The surface this nanobody covers on the bacterial crossover junction endodeoxyribonuclease RuvC is mostly helical, with an adjoining loop, and mixes aliphatic and aromatic side chains with polar groups and exposed backbone.

Target sequence: MVILGIDPGVATTGYGVIKFSESGESCIFVYGIISSSARERFSKRLLKIYQELKKIIKKYKPDLLAIENIYFAKNAKTAINVGKAIGVILLLGEEKKIPFLELTPLQVKQSLTGFGRADKAQVQNMVKRLLGLSKIPKPDDAADALAMALTAHQYNKTYEKNKACSS

Starting nanobody: EVQLLESGGGLVQPGGSLRLSCAASGFTEPIIADYWVRQAPGKGPEWVSTILIVYRATYYADSVKGRFTISRDNSKNTLYLQMNSLRAEDTAVYYCAKNTPNRYYQLNDYRGQGTLVTVSS

Predicted starting complex, target first:
Amino acid sequence: MVILGIDPGVATTGYGVIKFSESGESCIFVYGIISSSARERFSKRLLKIYQELKKIIKKYKPDLLAIENIYFAKNAKTAINVGKAIGVILLLGEEKKIPFLELTPLQVKQSLTGFGRADKAQVQNMVKRLLGLSKIPKPDDAADALAMALTAHQYNKTYEKNKACSS
Amino acid sequence: EVQLLESGGGLVQPGGSLRLSCAASGFTEPIIADYWVRQAPGKGPEWVSTILIVYRATYYADSVKGRFTISRDNSKNTLYLQMNSLRAEDTAVYYCAKNTPNRYYQLNDYRGQGTLVTVSS
Repeated sequence: MVILGIDPGVATTGYGVIKFSESGESCIFVYGIISSSARERFSKRLLKIYQELKKIIKKYKPDLLAIENIYFAKNAKTAINVGKAIGVILLLGEEKKIPFLELTPLQVKQSLTGFGRADKAQVQNMVKRLLGLSKIPKPDDAADALAMALTAHQYNKTYEKNKACSS
Repeated sequence: EVQLLESGGGLVQPGGSLRLSCAASGFTEPIIADYWVRQAPGKGPEWVSTILIVYRATYYADSVKGRFTISRDNSKNTLYLQMNSLRAEDTAVYYCAKNTPNRYYQLNDYRGQGTLVTVSS
């Protein structure tokens, strides 16, 4: 199963693509960021996010998108702009007929650490350990995107047995 | 009805060992994480250890790393905490806890009543 994790943002969008085997092994296909300049028109920045993620989807053919939900953001201007980026990503996922899972930061923390008061550094250390890496992935937005994919896999695995057709 | 029941607490001398057990019943949803939290008198809760079920990964607070071991027996639906080389600062009420998603992927966090561990010479 291939999962594309996405940490949305206008200036920087993190992405990570992980393949999960039936035996529980994981393999990173790619991770990184999509960045754009504040001097660019906002709509052109959104187009870059769309176009770059479309290339990633075409190349790695993910079965699931894992996307951060920001409904709990404190900064209204930031929340609105990130929401527009999320909308572009959801549109792309629907266009490519890829199911998606929206995750909150609390869900990621609880799913990867068990402890909802975990900080970002603890989550990123868990990403490193679960993927067998020697160093925490950089930049931070890419590590967060990998955390999304790991969380989505854990949720998907816990509900595999509940398909109506298999009982 | 969901129940978590801790046992195995008691009085022990410094350097001694205890094994805590947590029997679970009434869970109808899959478990994502099992963990232990402790609370010393007059202090807030402190995370101790976690086991992630899907990844079979175990993690420990720095204060207990190398001394404590978390484990599960799936056949008995029981979580364990093996505590070795106990110190006075390990004195606390120990709670087992479990995370389980609902059908909307929200996590429900369940905690037991706790078992008292006293480390005193």

Numbering runs sequentially along each chain and follows no antibody scheme. At the start, the binder's CDR1 reaches target S111, G114 and the helix bearing Q154, Y155 and T158. CDR2 spans from target L112 and M126 to that same helix, while CDR3 lies against target L101, Q107, Q110 and Y155. Every structure and binding outcome here is a computed prediction, not a measurement. Each candidate is made from the current lead, initially the starting nanobody, and compared with it.

E29→R + P30→Y + R103→W is expected to hurt badly. In the lead, P30 of CDR1 rests on target T158, its neighbor E29 has no steady partner, and R103 of CDR3 only grazes target Y159. The candidate cannot be placed reliably on the target, and no single mutation can be blamed.

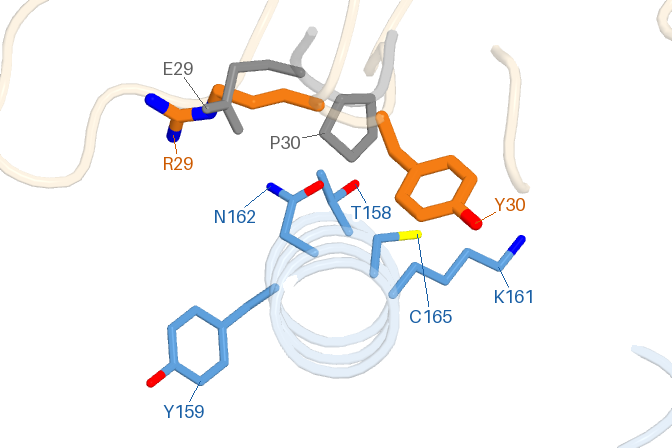
P30→Y and E29→R are shown near target T158, Y159 and N162, with old side chains in gray, new ones in orange and target residues in blue. Each close-up shows one of several predicted models, with close polar atoms joined by dashes; the text goes by what most predictions agree on, which may be fewer bonds.

I31→E + I32→L + N102→G is predicted to be harmful. Of the three original residues, I32 in CDR1 is the most engaged, lying against target S111, Q154 and Y155, whereas I31 and N102 merely brush target T158 and Y159, respectively. No dependable bound structure emerges, and the three effects cannot be separated.

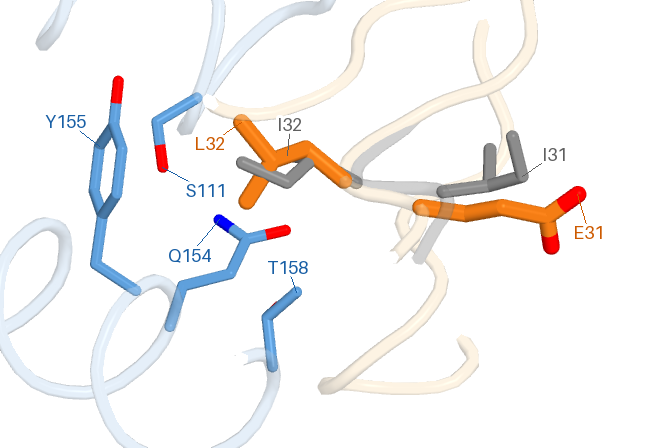
I32→L and I31→E are shown with target S111, Q154, Y155 and T158.

Y35→S, in CDR1, is expected to hurt. The tyrosine lies on target G114, where the absence of a side chain lets a flat ring approach the backbone. Serine is probably too short to cover that loop, although the candidate's placement is too uncertain to confirm this.

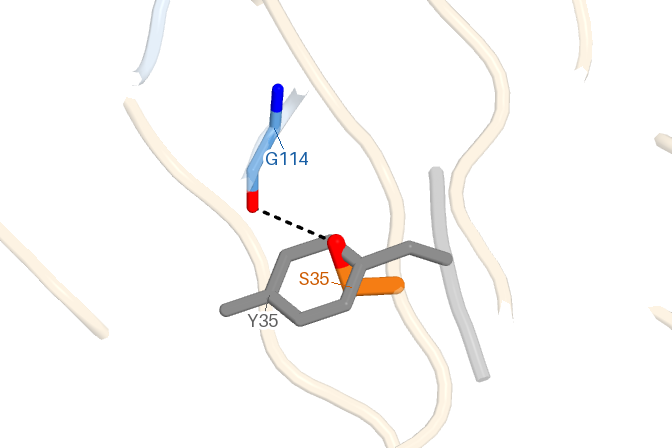
Y35→S is shown beside target G114.

L52→E, in CDR2, is predicted to be very harmful. Leucine sits against the nonpolar side chains of target L112 and M126, and with glutamate the complex has no trustworthy geometry. A likely reason is the cost of stripping water from a carboxylate to put it in a hydrophobic patch.

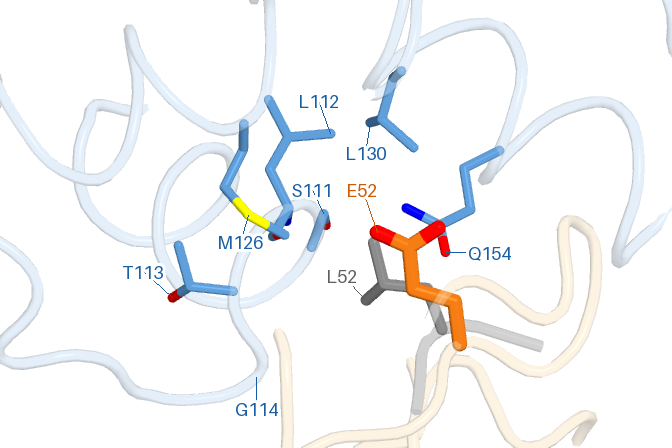
L52→E, laid onto the earlier design's pose, is shown among target L112, M126 and L130.

I32→H is predicted to be harmless but brings no advantage, so the lead keeps isoleucine. Histidine retains target Q154 and Y155, trades target S111 for T158, and adds a backbone hydrogen bond to Q154. Elsewhere, binder Y35 and V37 engage the target's G114–F115 loop more closely, while binder Y55 loses its packing against target L150. These shifts may offset one another.

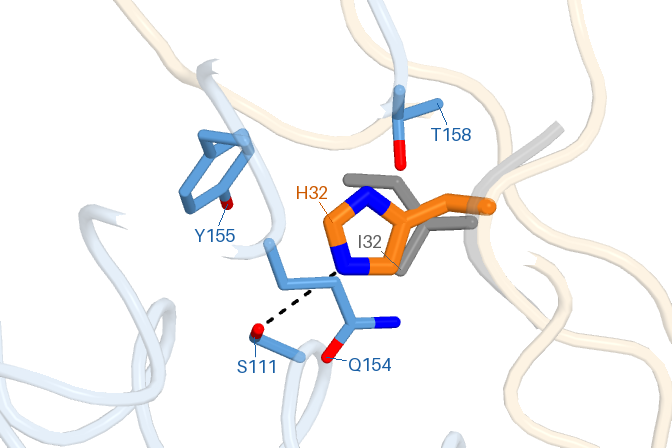
I32→H is shown with target S111, Q154, Y155 and T158.

P101→V, in CDR3, is expected to help greatly, and this candidate becomes the current lead. Valine preserves proline's contact with target Y155 and adds a backbone hydrogen bond to target Y159. Proline lacks an amide hydrogen and restricts the main chain, so replacing it plausibly lets the loop settle against the helix. Other contacts form as well: binder P30 meets target Y159, binder V37 meets target F115, and binder Y35 hydrogen-bonds to the backbone of target G114.

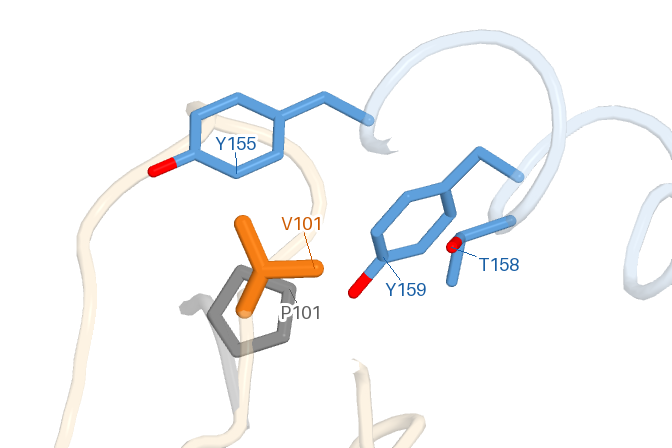
P101→V is shown beside target Y155, T158 and Y159.

Y105→I is expected to make little difference and is not retained. At this CDR3 position, either residue touches target L101 and Y155 and makes a backbone hydrogen bond to target Q107. The aromatic ring therefore seems dispensable.

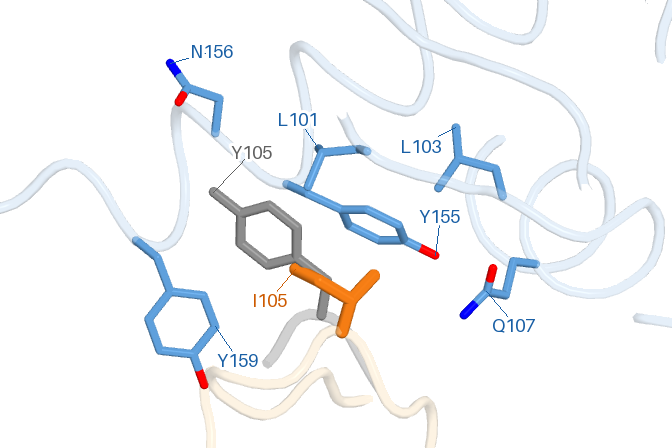
Y105→I is shown with target L101, Q107 and Y155.

R103→S is predicted to be neutral, and arginine stays. In the current lead, this residue leans on target Y159 and forms a backbone hydrogen bond to it. Serine does both, suggesting that arginine's length and charge add little.

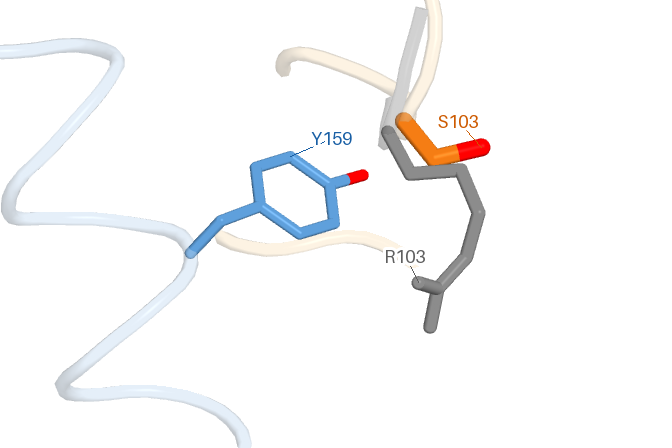
R103→S is shown next to target Y159.

I32→V is expected to hurt. Isoleucine now touches target S111 and T158, whereas valine, one carbon smaller, touches target S111, Q154 and Y155. Binder Y55 gains a hydrogen bond to target H153, and binder Y59 parts from target L130, as it also does in the two preceding neutral candidates. Shorter reach may be the problem, since the tolerated histidine extends to target T158, but the contacts give no clear answer.

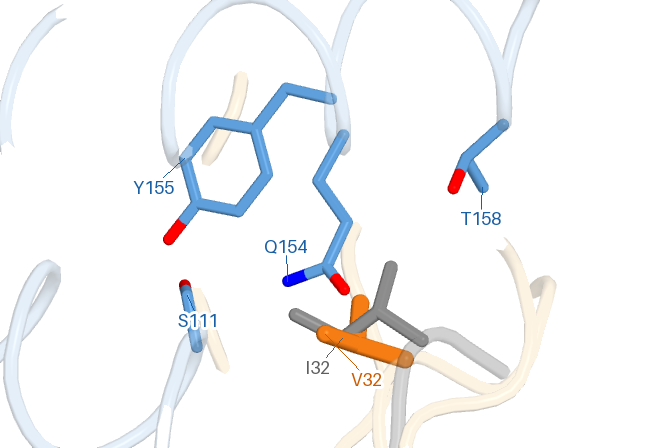
I32→V is shown among target S111, Q154, Y155 and T158.

V54→S, in CDR2, is predicted to be harmful. Valine nestles against target Q154 and K157, whose side chains offer nonpolar stems beneath their polar tips. Serine exchanges this packing for a backbone hydrogen bond to target K157 and a hydrogen bond to target T158. Such bonds compete with water and apparently do not repay the loss.

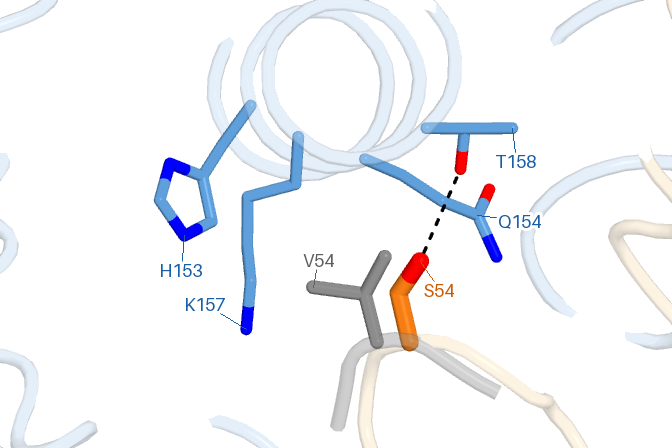
V54→S is shown with target H153, Q154, K157 and T158.

Y59→A is expected to help and is carried into the current lead. The CDR2 tyrosine spans target M126, R129 and L130, while alanine touches only M126. Lost contacts do not themselves explain a gain, though removing the bulky ring may let the neighboring binder residues fit this helix more comfortably.

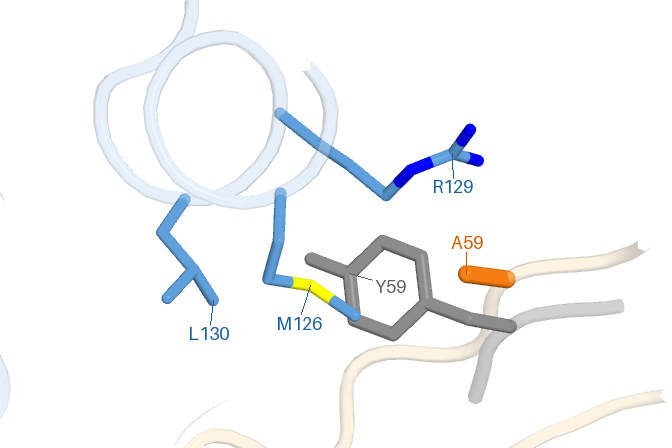
Y59→A is shown beside target M126, R129 and L130.

L52→F is expected to hurt severely. Leucine in this lead contacts target L112, M126 and L130, and phenylalanine keeps only the first two. Binder I32 also leaves target S111, and binder V101 loses its backbone hydrogen bond to target Y159, although binder P30 and V54 pick up target N162 and T158, respectively. The rigid ring seems to shift the binder, implying that this site selects for shape as well as hydrophobicity.

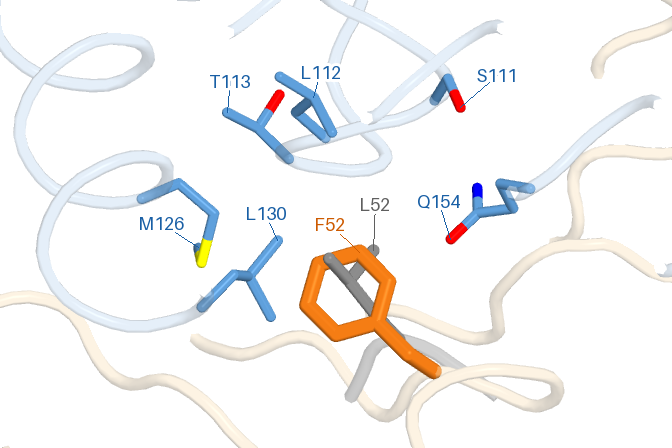
L52→F is shown among target S111, L112, M126 and L130.

Y35→L + L52→V + V54→Y is predicted to be harmful. L35 still touches target G114 but lacks tyrosine's hydrogen bond to its backbone and the contact with target F115. V52 falls short of target L130, while Y54 keeps valine's partners and adds packing and a hydrogen bond with target H153. Binder V37 and L107 also lose target F115 and Y155, respectively. The losses may outweigh the additions, but none of these mutations is tested alone.

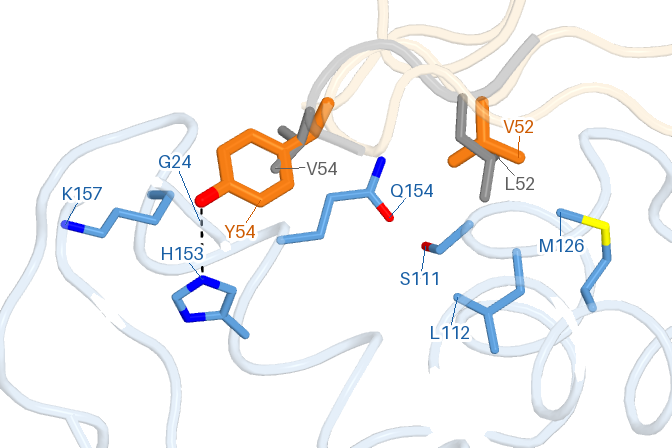
L52→V and V54→Y are shown with target L112, M126, H153, Q154 and K157.

T58→F + Y105→D + D109→T is predicted to be helpful, and all three mutations enter the current lead. F58 in CDR2 keeps the backbone hydrogen bond to target R129, and D105 keeps tyrosine's contacts with target L101, Q107 and Y155. The clearest change is at target Q110: binder D109 in CDR3 hardly reaches it, whereas T109 hydrogen-bonds to it, and binder N99 now bonds to its backbone. Binder W47 and L107 give up packing with target Q122 and Q107, respectively. The new polar contacts could account for the gain, but the credit belongs to the set.

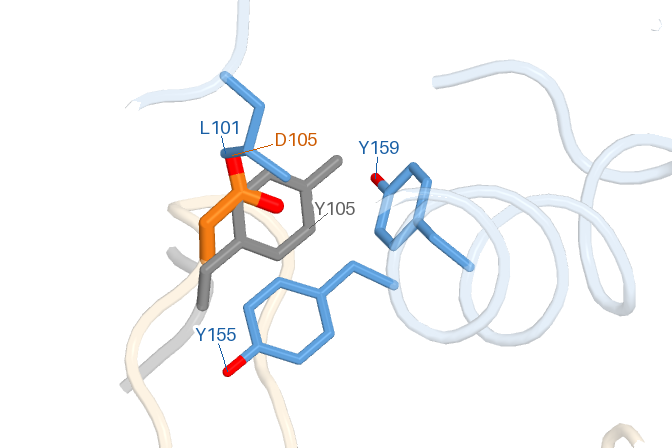
Y105→D is shown near target L101, Y155 and Y159.

N99→S, in CDR3, is predicted to be highly harmful. Asparagine bridges the backbones of target Q110 and G114 with hydrogen bonds and also rests on G114. Serine makes only a glancing contact with target Q110, and binder D105 loses its backbone bond to target Q107. The amide's length and ability to bond in several directions probably help anchor the loop.

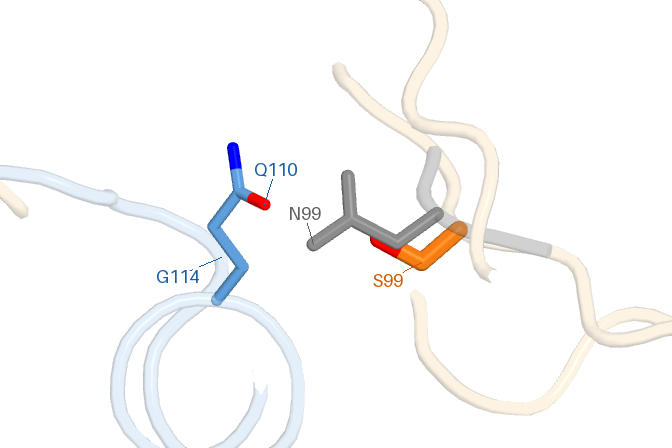
N99→S is shown with target Q110 and G114.

D105→S is expected neither to help nor to hurt, so aspartate remains. Serine lets go of target L101 but retains target Y155 and the backbone hydrogen bond to target Q107, while binder I32 gains contact with target Q154. As with isoleucine here, the main chain appears to matter more than the side chain.

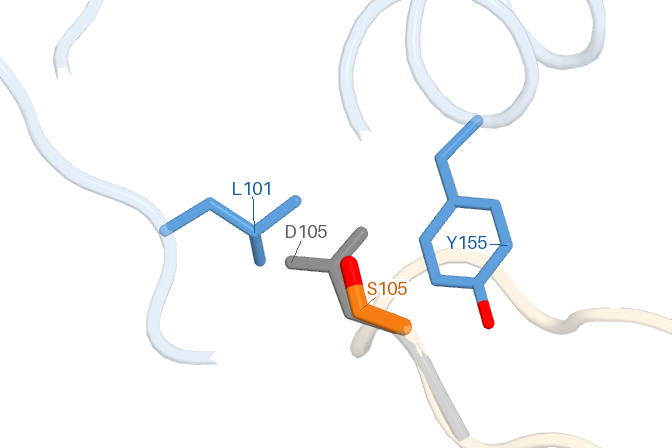
D105→S is shown beside target L101 and Y155.

V54→Q is expected to hurt a great deal. Glutamine preserves the contacts with target Q154 and K157 and adds packing and a hydrogen bond with target T158, so the contacts alone do not explain the result. Taken with the serine variant, it suggests that polar side chains suit this site less well than compact, nonpolar valine.

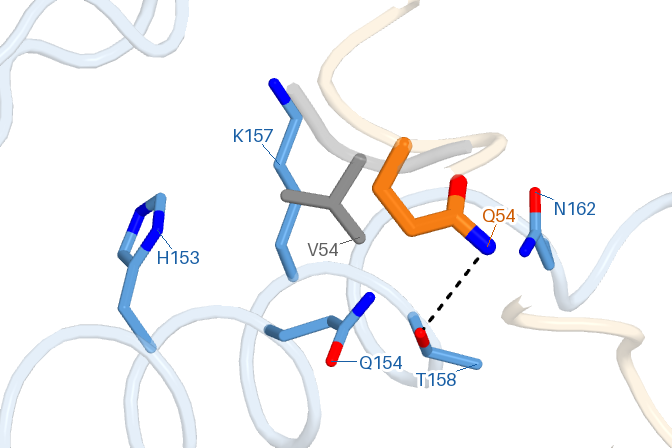
V54→Q is shown among target Q154, K157 and T158.

The best design overall carries T58→F + Y59→A + P101→V + Y105→D + D109→T. It is predicted to bind far better than the starting nanobody, and its interface is modeled with confidence.

Final nanobody: EVQLLESGGGLVQPGGSLRLSCAASGFTEPIIADYWVRQAPGKGPEWVSTILIVYRAFAYADSVKGRFTISRDNSKNTLYLQMNSLRAEDTAVYYCAKNTVNRYDQLNTYRGQGTLVTVSS

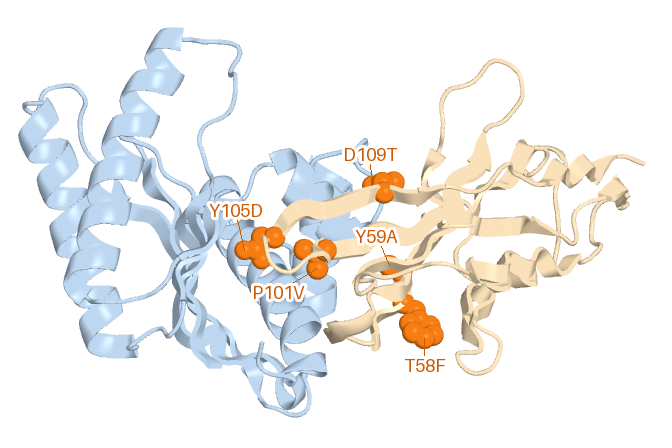
The whole final complex is shown with the target in pale blue, the binder in pale orange and the side chains that differ from the start as orange spheres.

For this target, the predictions favor a CDR2 with closely fitted nonpolar side chains: leucine at 52 against target L112, M126 and L130, valine at 54 against target Q154 and K157, and alanine rather than tyrosine at 59. Around target Q110 and G114, they favor side chains long enough to hydrogen-bond to the backbone, namely binder Y35 and N99, with T109 supported only as part of a combination. Along the target's Y155 helix, valine is preferred to proline at binder position 101, and isoleucine or histidine serves at 32. Binder Y55, which contacts target F20, L130, L150, H153 and Q154, and framework residues V37, P45 and W47 around target F115 also carry the modeled interface, though none is varied.

Binder positions 103 and 105 tolerate the quite different side chains tried there. The predictions disfavor a negative charge or an aromatic ring at 52, serine or glutamine at 54 despite their added hydrogen bonds, and shortened side chains at 32, 35 and 99.